# Side-chain edits in a minibinder against actin-related protein 2

Target, actin-related protein 2: MDSQGRKVVVCDNGTGFVKCGYAGSNFPEHIFPALVGRPIIRSTAKVGNIEIKDLMVGDEASELRSMLEVNYPMENGIVRNWDDMKHLWDYTFGPEKLNISSRNCKILLTEPPMNPTKNREKIIEVMFETYQFAGVYIAIQAVLTLYAQGKKKKSQKYNF

Starting binder: DDDEEIVRFLLNQVKMALKKDASVEQLYEFLKTLKFMLKITDNPDLRKEIRKVIREVKEKIKSQ

The predicted pose of the binder on its target:
Amino acid sequence: MDSQGRKVVVCDNGTGFVKCGYAGSNFPEHIFPALVGRPIIRSTAKVGNIEIKDLMVGDEASELRSMLEVNYPMENGIVRNWDDMKHLWDYTFGPEKLNISSRNCKILLTEPPMNPTKNREKIIEVMFETYQFAGVYIAIQAVLTLYAQGKKKKSQKYNF
Amino acid sequence: DDDEEIVRFLLNQVKMALKKDASVEQLYEFLKTLKFMLKITDNPDLRKEIRKVIREVKEKIKSQ
Repeated sequence: MDSQGRKVVVCDNGTGFVKCGYAGSNFPEHIFPALVGRPIIRSTAKVGNIEIKDLMVGDEASELRSMLEVNYPMENGIVRNWDDMKHLWDYTFGPEKLNISSRNCKILLTEPPMNPTKNREKIIEVMFETYQFAGVYIAIQAVLTLYAQGKKKKSQKYNF
Repeated sequence: DDDEEIVRFLLNQVKMALKKDASVEQLYEFLKTLKFMLKITDNPDLRKEIRKVIREVKEKIKSQ
């Protein structure tokens, strides 16, 4: 979509799950585990039909977690591991999920109350410098009430 | 435009959150969000809607 139809991405990075979609909908299109995993055993061997990669993110990592050393790059809205957070965002914006050209998008992210200024400023920097979003908005997590419920709860009254 | 889409999205989220039992701390955060929305939209009808919700939040704060 050209500049007249630029999409606004919404991304709620929770501790356990990422919930993401677009501002045109009150509900996320994608919900997936917010984790990054690496093989416990340094091997490229396959387990059944599943190829074990040096880095696994989200759904795949959760499915094979017993064979991986996993971590959650963001805890309580604070990035604990910036390299892994980048892997999680690459997955989020990439072909397995949103499949967007971030240069053609604006993004709305969530933050916790009392978010340290350093954490917020670094997130904004990454969104502009690494992903080159055309604009970055940040909202307090409490504001995104419907988004926090996920897309299974359409039209139901506020089940928080 | 893009800013109006985000403002309408946020406004819908705040309206739904207000129907919940929000804490005073959360109500002040809603005010911050609403005031930011006013700064980024020039649409007079949308600004009128935002100001109405600001009044509702302020009234809820006072009723505490």

All structures, and all gains and losses in binding, were computed rather than measured.

Variant 1. As a result of Q13P and Q26E, predicted affinity fell, and no reliable complex was obtained. In the starting binder, Q13 on helix 1 hydrogen-bonded to target N26 and the L146 backbone and lay against V143 and L144. Binder Q26, on helix 2, touched target A142. Proline cannot donate hydrogen bonds and tends to distort helices, but the two edits were not separated here.

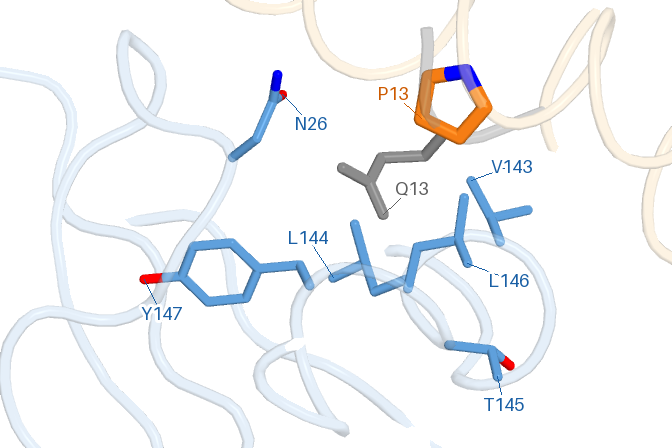
Q13P near target N26, V143, L144 and L146, with the old side chain gray, the new one orange and target residues blue. Dashes in these pictures mark polar contacts in a single prediction; only those that persist from model to model count as bonds in the text.

Variant 2. With F30K and T33I, the binder was likely looser than the working design, and its placement was uncertain. On helix 2, F30 had covered target A142 and V143, and T33 had also met V143. Replacing an aromatic ring with a charge beside this nonpolar patch may have been costly, although T33I could have contributed.

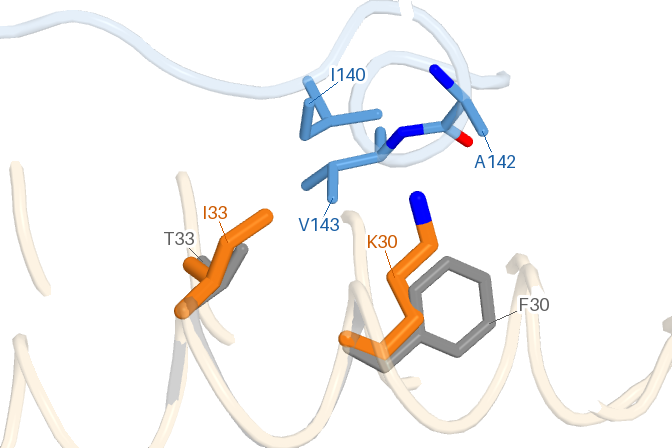
F30K and T33I, overlaid on the earlier pose, near target I140, A142 and V143.

Variant 3. The I6T and L10M binder was predicted to bind more weakly, with no dependable pose. On helix 1, I6 had rested against target V8 and Y137, while L10 only grazed L108, A139, V143 and L144. Threonine brought a hydroxyl to a hydrophobic contact, a plausible penalty that could not be distinguished from the effect of methionine.

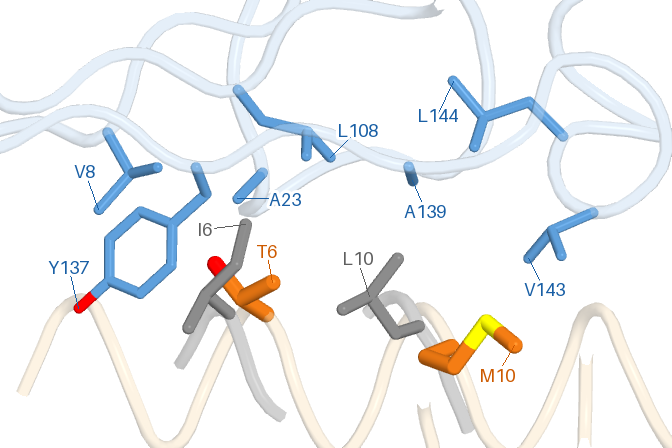
I6T and L10M, overlaid on the earlier pose, near target V8, L108, Y137 and L144.

Variant 4. F9L and Q26P caused a large loss of predicted affinity and left the binding mode unresolved. The F9 ring on helix 1 had sat among target V10, A23, L108, L144 and Y147. Leucine would probably fill this pocket less completely, while proline could have disturbed helix 2 near target A142.

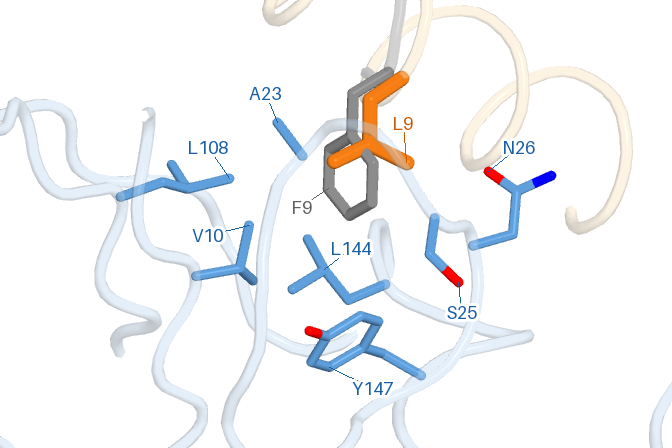
F9L, overlaid on the earlier pose, among target V10, A23, L108, L144 and Y147.

Variant 5. V14D gave a binder that was likely looser than the working design and could not be placed reliably. V14, on helix 1, had only brushed target V143. Even so marginal a position appeared to disfavor a carboxylate, perhaps because the nearby nonpolar surface offered nothing to offset its loss of water.

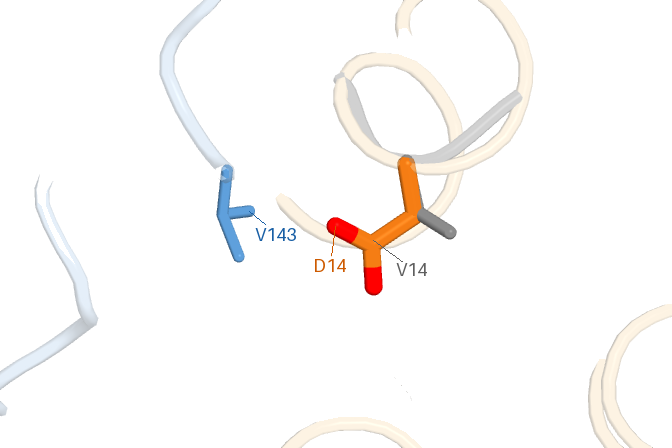
V14D, overlaid on the earlier pose, beside target V143.

Variant 6. Evaluated alone, Q13P was predicted to weaken binding, again without a trustworthy pose. It was therefore sufficient for a loss without Q26E. Removal of the hydrogen bonds to target N26 and L146, distortion of helix 1, or both could account for this.

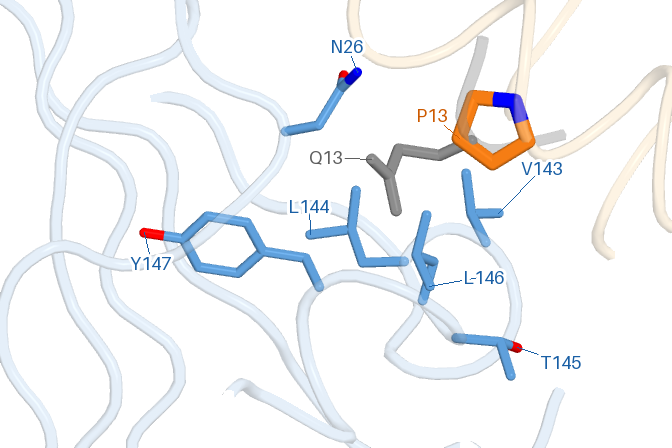
Q13P near target N26 and the stretch from V143 to Y147.

Variant 7. As a result of I6V and I40L, predicted affinity rose, and this variant became the working design. The smaller V6 kept the contacts with target V8 and Y137, and L40 on helix 2 skimmed Y137 much as I40 had. Binder D2 gained a salt bridge to target K106. Valine may have let helix 1 settle more favorably, but neither edit could be credited alone.

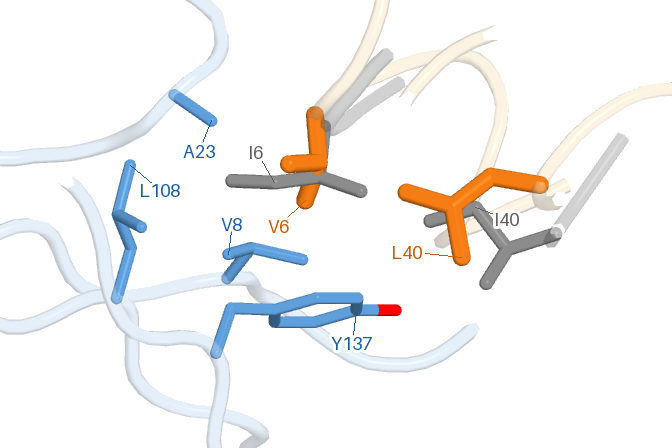
I6V and I40L near target V8, L108 and Y137.

Variant 8. With D2L and Q13L, the binder was likely far looser than the working design, and no reliable pose emerged. Binder D2, at the start of helix 1, had contacted target V8 and paired with K106. Q13 had hydrogen-bonded to the target backbone at N26, T145 and L146. Leucine could supply neither kind of polar interaction, which probably explained the loss.

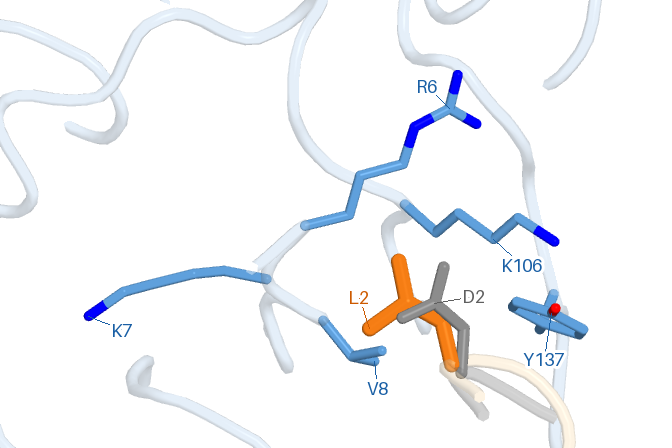
D2L near target R6, V8, K106 and Y137.

Variant 9. The E5I binder was predicted to bind more strongly and was carried forward. Both side chains at this helix 1 position lay against target A23, but isoleucine offered its methyl group an uncharged, hydrophobic partner, a likely source of the gain. Farther along the helix, binder M16 came into contact with target N26.

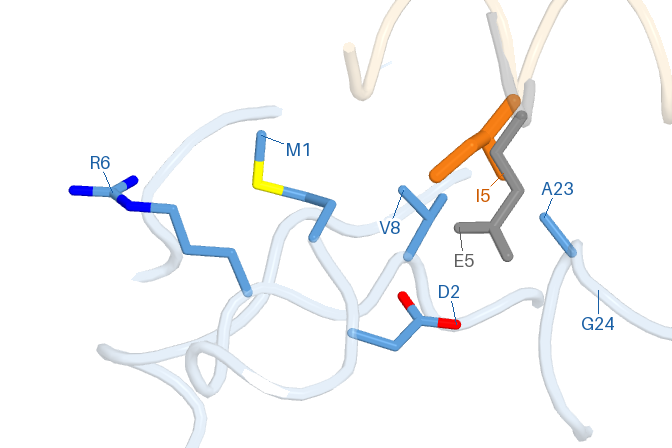
E5I near target V8, A23 and G24.

Variant 10. V6M lowered predicted affinity. Methionine retained the contacts with target V8 and Y137 and also reached L108. The added reach brought no benefit, suggesting that a compact side chain suited this site better than a long, flexible one.

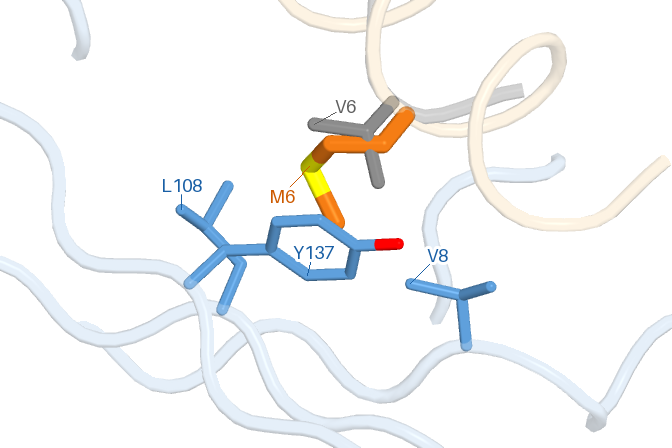
V6M against target V8, L108 and Y137.

Variant 11. I5K and V6I left the binder likely much looser than the working design. K5 made only glancing contact with target G5 and A23, whereas I5 had sat against A23, and the restored I6 extended to L108. Target N26 lost binder M16, instead meeting binder F9 and hydrogen-bonding to N12. Poorer hydrophobic cover of A23 was a plausible cause, though the share due to V6I was unknown.

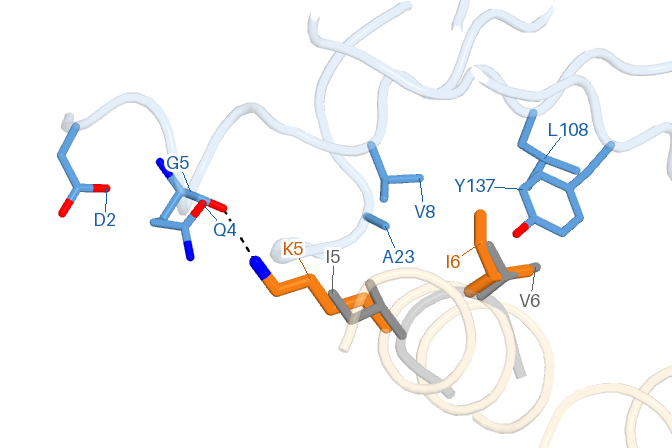
I5K and V6I near target G5, V8, A23, L108 and Y137.

Variant 12. When I5F was evaluated, binding was predicted to weaken. The ring kept target A23 and added target M1, D2 and V8. Binder Q13 gained contact with target L144, but binder M16 again parted from target N26. The bulkier side chain may have shifted helix 1, so hydrophobicity alone did not appear sufficient here.

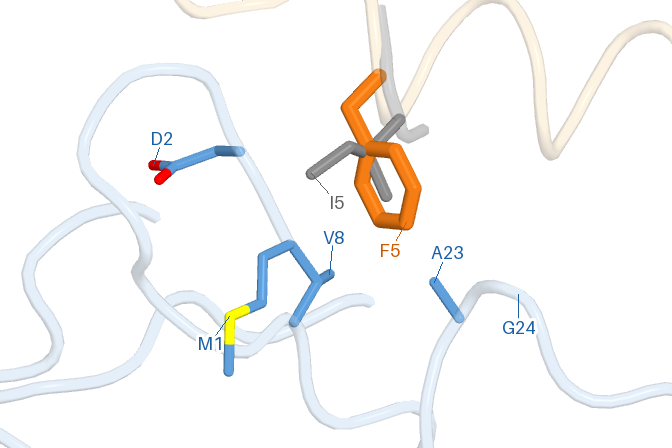
I5F near target M1, D2, V8 and A23.

Variant 13. As a result of F9L and L10A, predicted affinity fell sharply, and the binder adopted a different pose. L9 left the pocket around target L108, L144 and Y147 for P39, I41, I52, M56 and M67, while A10 met target I50. Shrinking these adjacent side chains probably removed the anchor for the original site. Both variants containing F9L had fared very poorly in prediction, although each carried a second edit.

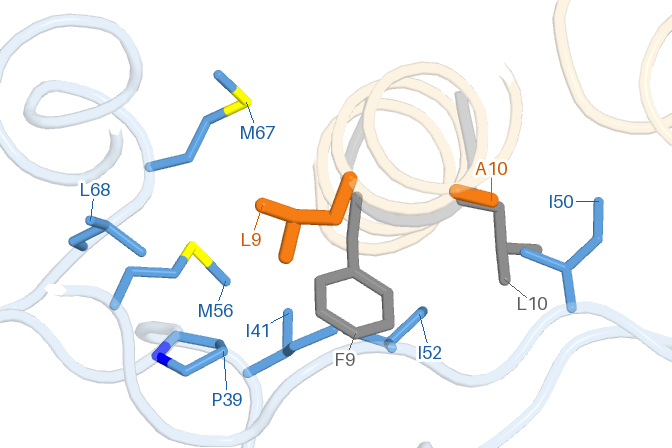
F9L and L10A near target P39, I41, I50, I52, M56 and M67, with the old binder overlaid on the new pose.

Variant 14. With Q13L alone, the binder was likely far looser than the working design. Leucine kept target V143 and added L144, but gave up glutamine's hydrogen bond to the N26 backbone. Binder M16 also lost target N26. Extra nonpolar contact apparently could not compensate for leaving that backbone without its partner.

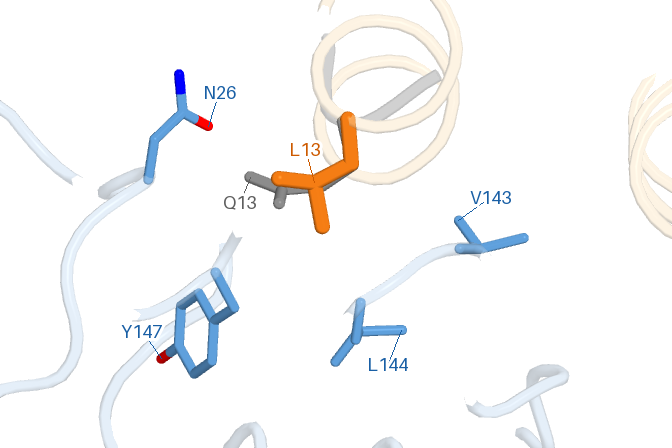
Q13L near target N26, V143, L144 and Y147.

Variant 15. The V14I and T33Q binder was predicted to bind more strongly and became the working design. I14 stayed against target V143. Q33 kept threonine's contact with V143, reached A139 and hydrogen-bonded to the I140 backbone. Binder D3 gained a backbone hydrogen bond with target Y137, and binder K32 met target I140. Glutamine's longer reach offered a reasonable explanation, but I14 may also have helped.

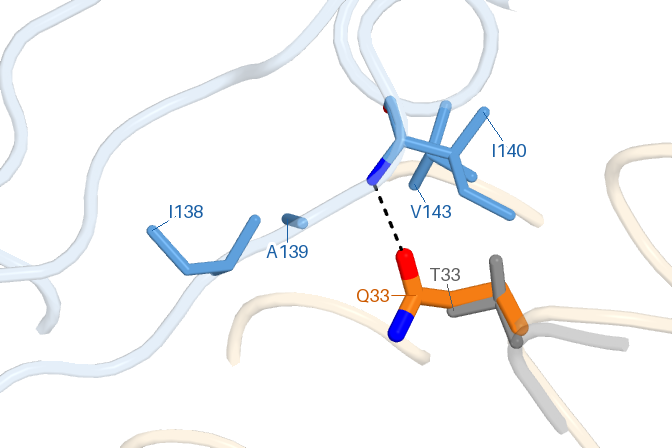
T33Q near target A139, I140 and V143.

Variant 16. Q13A reduced predicted affinity. Alanine still touched target V143 but lost Y147 and the hydrogen bond to the N26 backbone. Binder L10 gained contact with target L108, while binder F9 lost target S25. Proline, leucine and alanine had all been unfavorable at position 13, consistent with a need for the glutamine amide.

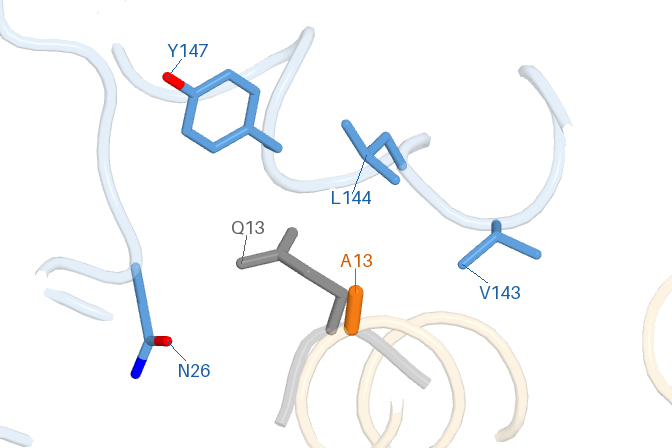
Q13A near target N26, V143 and Y147.

Variant 17. I14K made the binder likely far looser than the working design, with no credible pose. I14 had lain against target V143. Together with V14D, this suggested that the site disfavored charge of either sign.

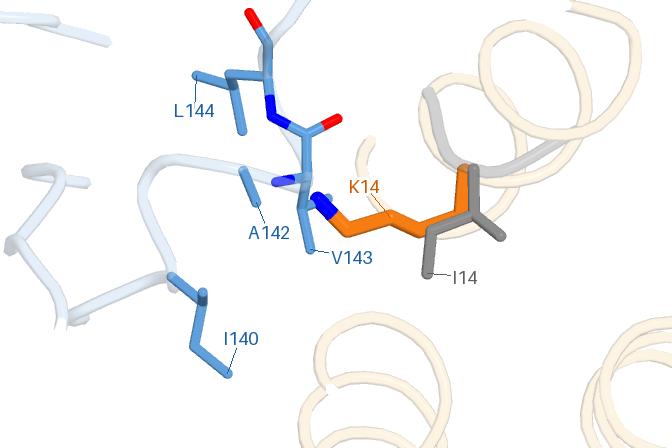
I14K, overlaid on the earlier pose, near target A142, V143 and L144.

The best design was variant 15, which carried E5I, I6V, V14I, T33Q and I40L. It was predicted to bind far better than the starting binder, and its interface was modelled with confidence.

Final binder: DDDEIVVRFLLNQIKMALKKDASVEQLYEFLKQLKFMLKLTDNPDLRKEIRKVIREVKEKIKSQ

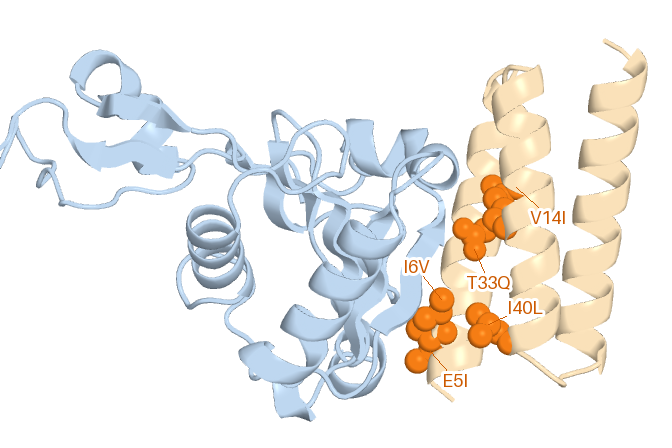
The final complex, with the target pale blue, the binder pale orange and side chains that differ from the start as orange spheres.

Overall, the predictions favored a closely fitted hydrophobic face on binder helix 1: I5 on target A23, compact V6 on V8 and Y137, aromatic F9 in the pocket lined by V10, L108, L144 and Y147, and nonpolar I14 on V143. Helix 2 also covered target V143 with F30. Polar anchors completed the interface, with binder Q13 bonded to the target N26 backbone, Q33 to the I140 backbone, D3 to Y137 and D2 to K106. Support was most direct at binder positions 5, 6, 13 and 14, since positions 2, 9, 30 and 33 were changed only in paired edits and position 3 was never varied.

The predictions argued against replacing Q13, placing charge at positions 5 or 14, using an aromatic ring at 5 or methionine at 6, and, less certainly, shrinking F9 or introducing helical prolines. They favored side chains matched to the local size and polarity over those that simply touched more of the target.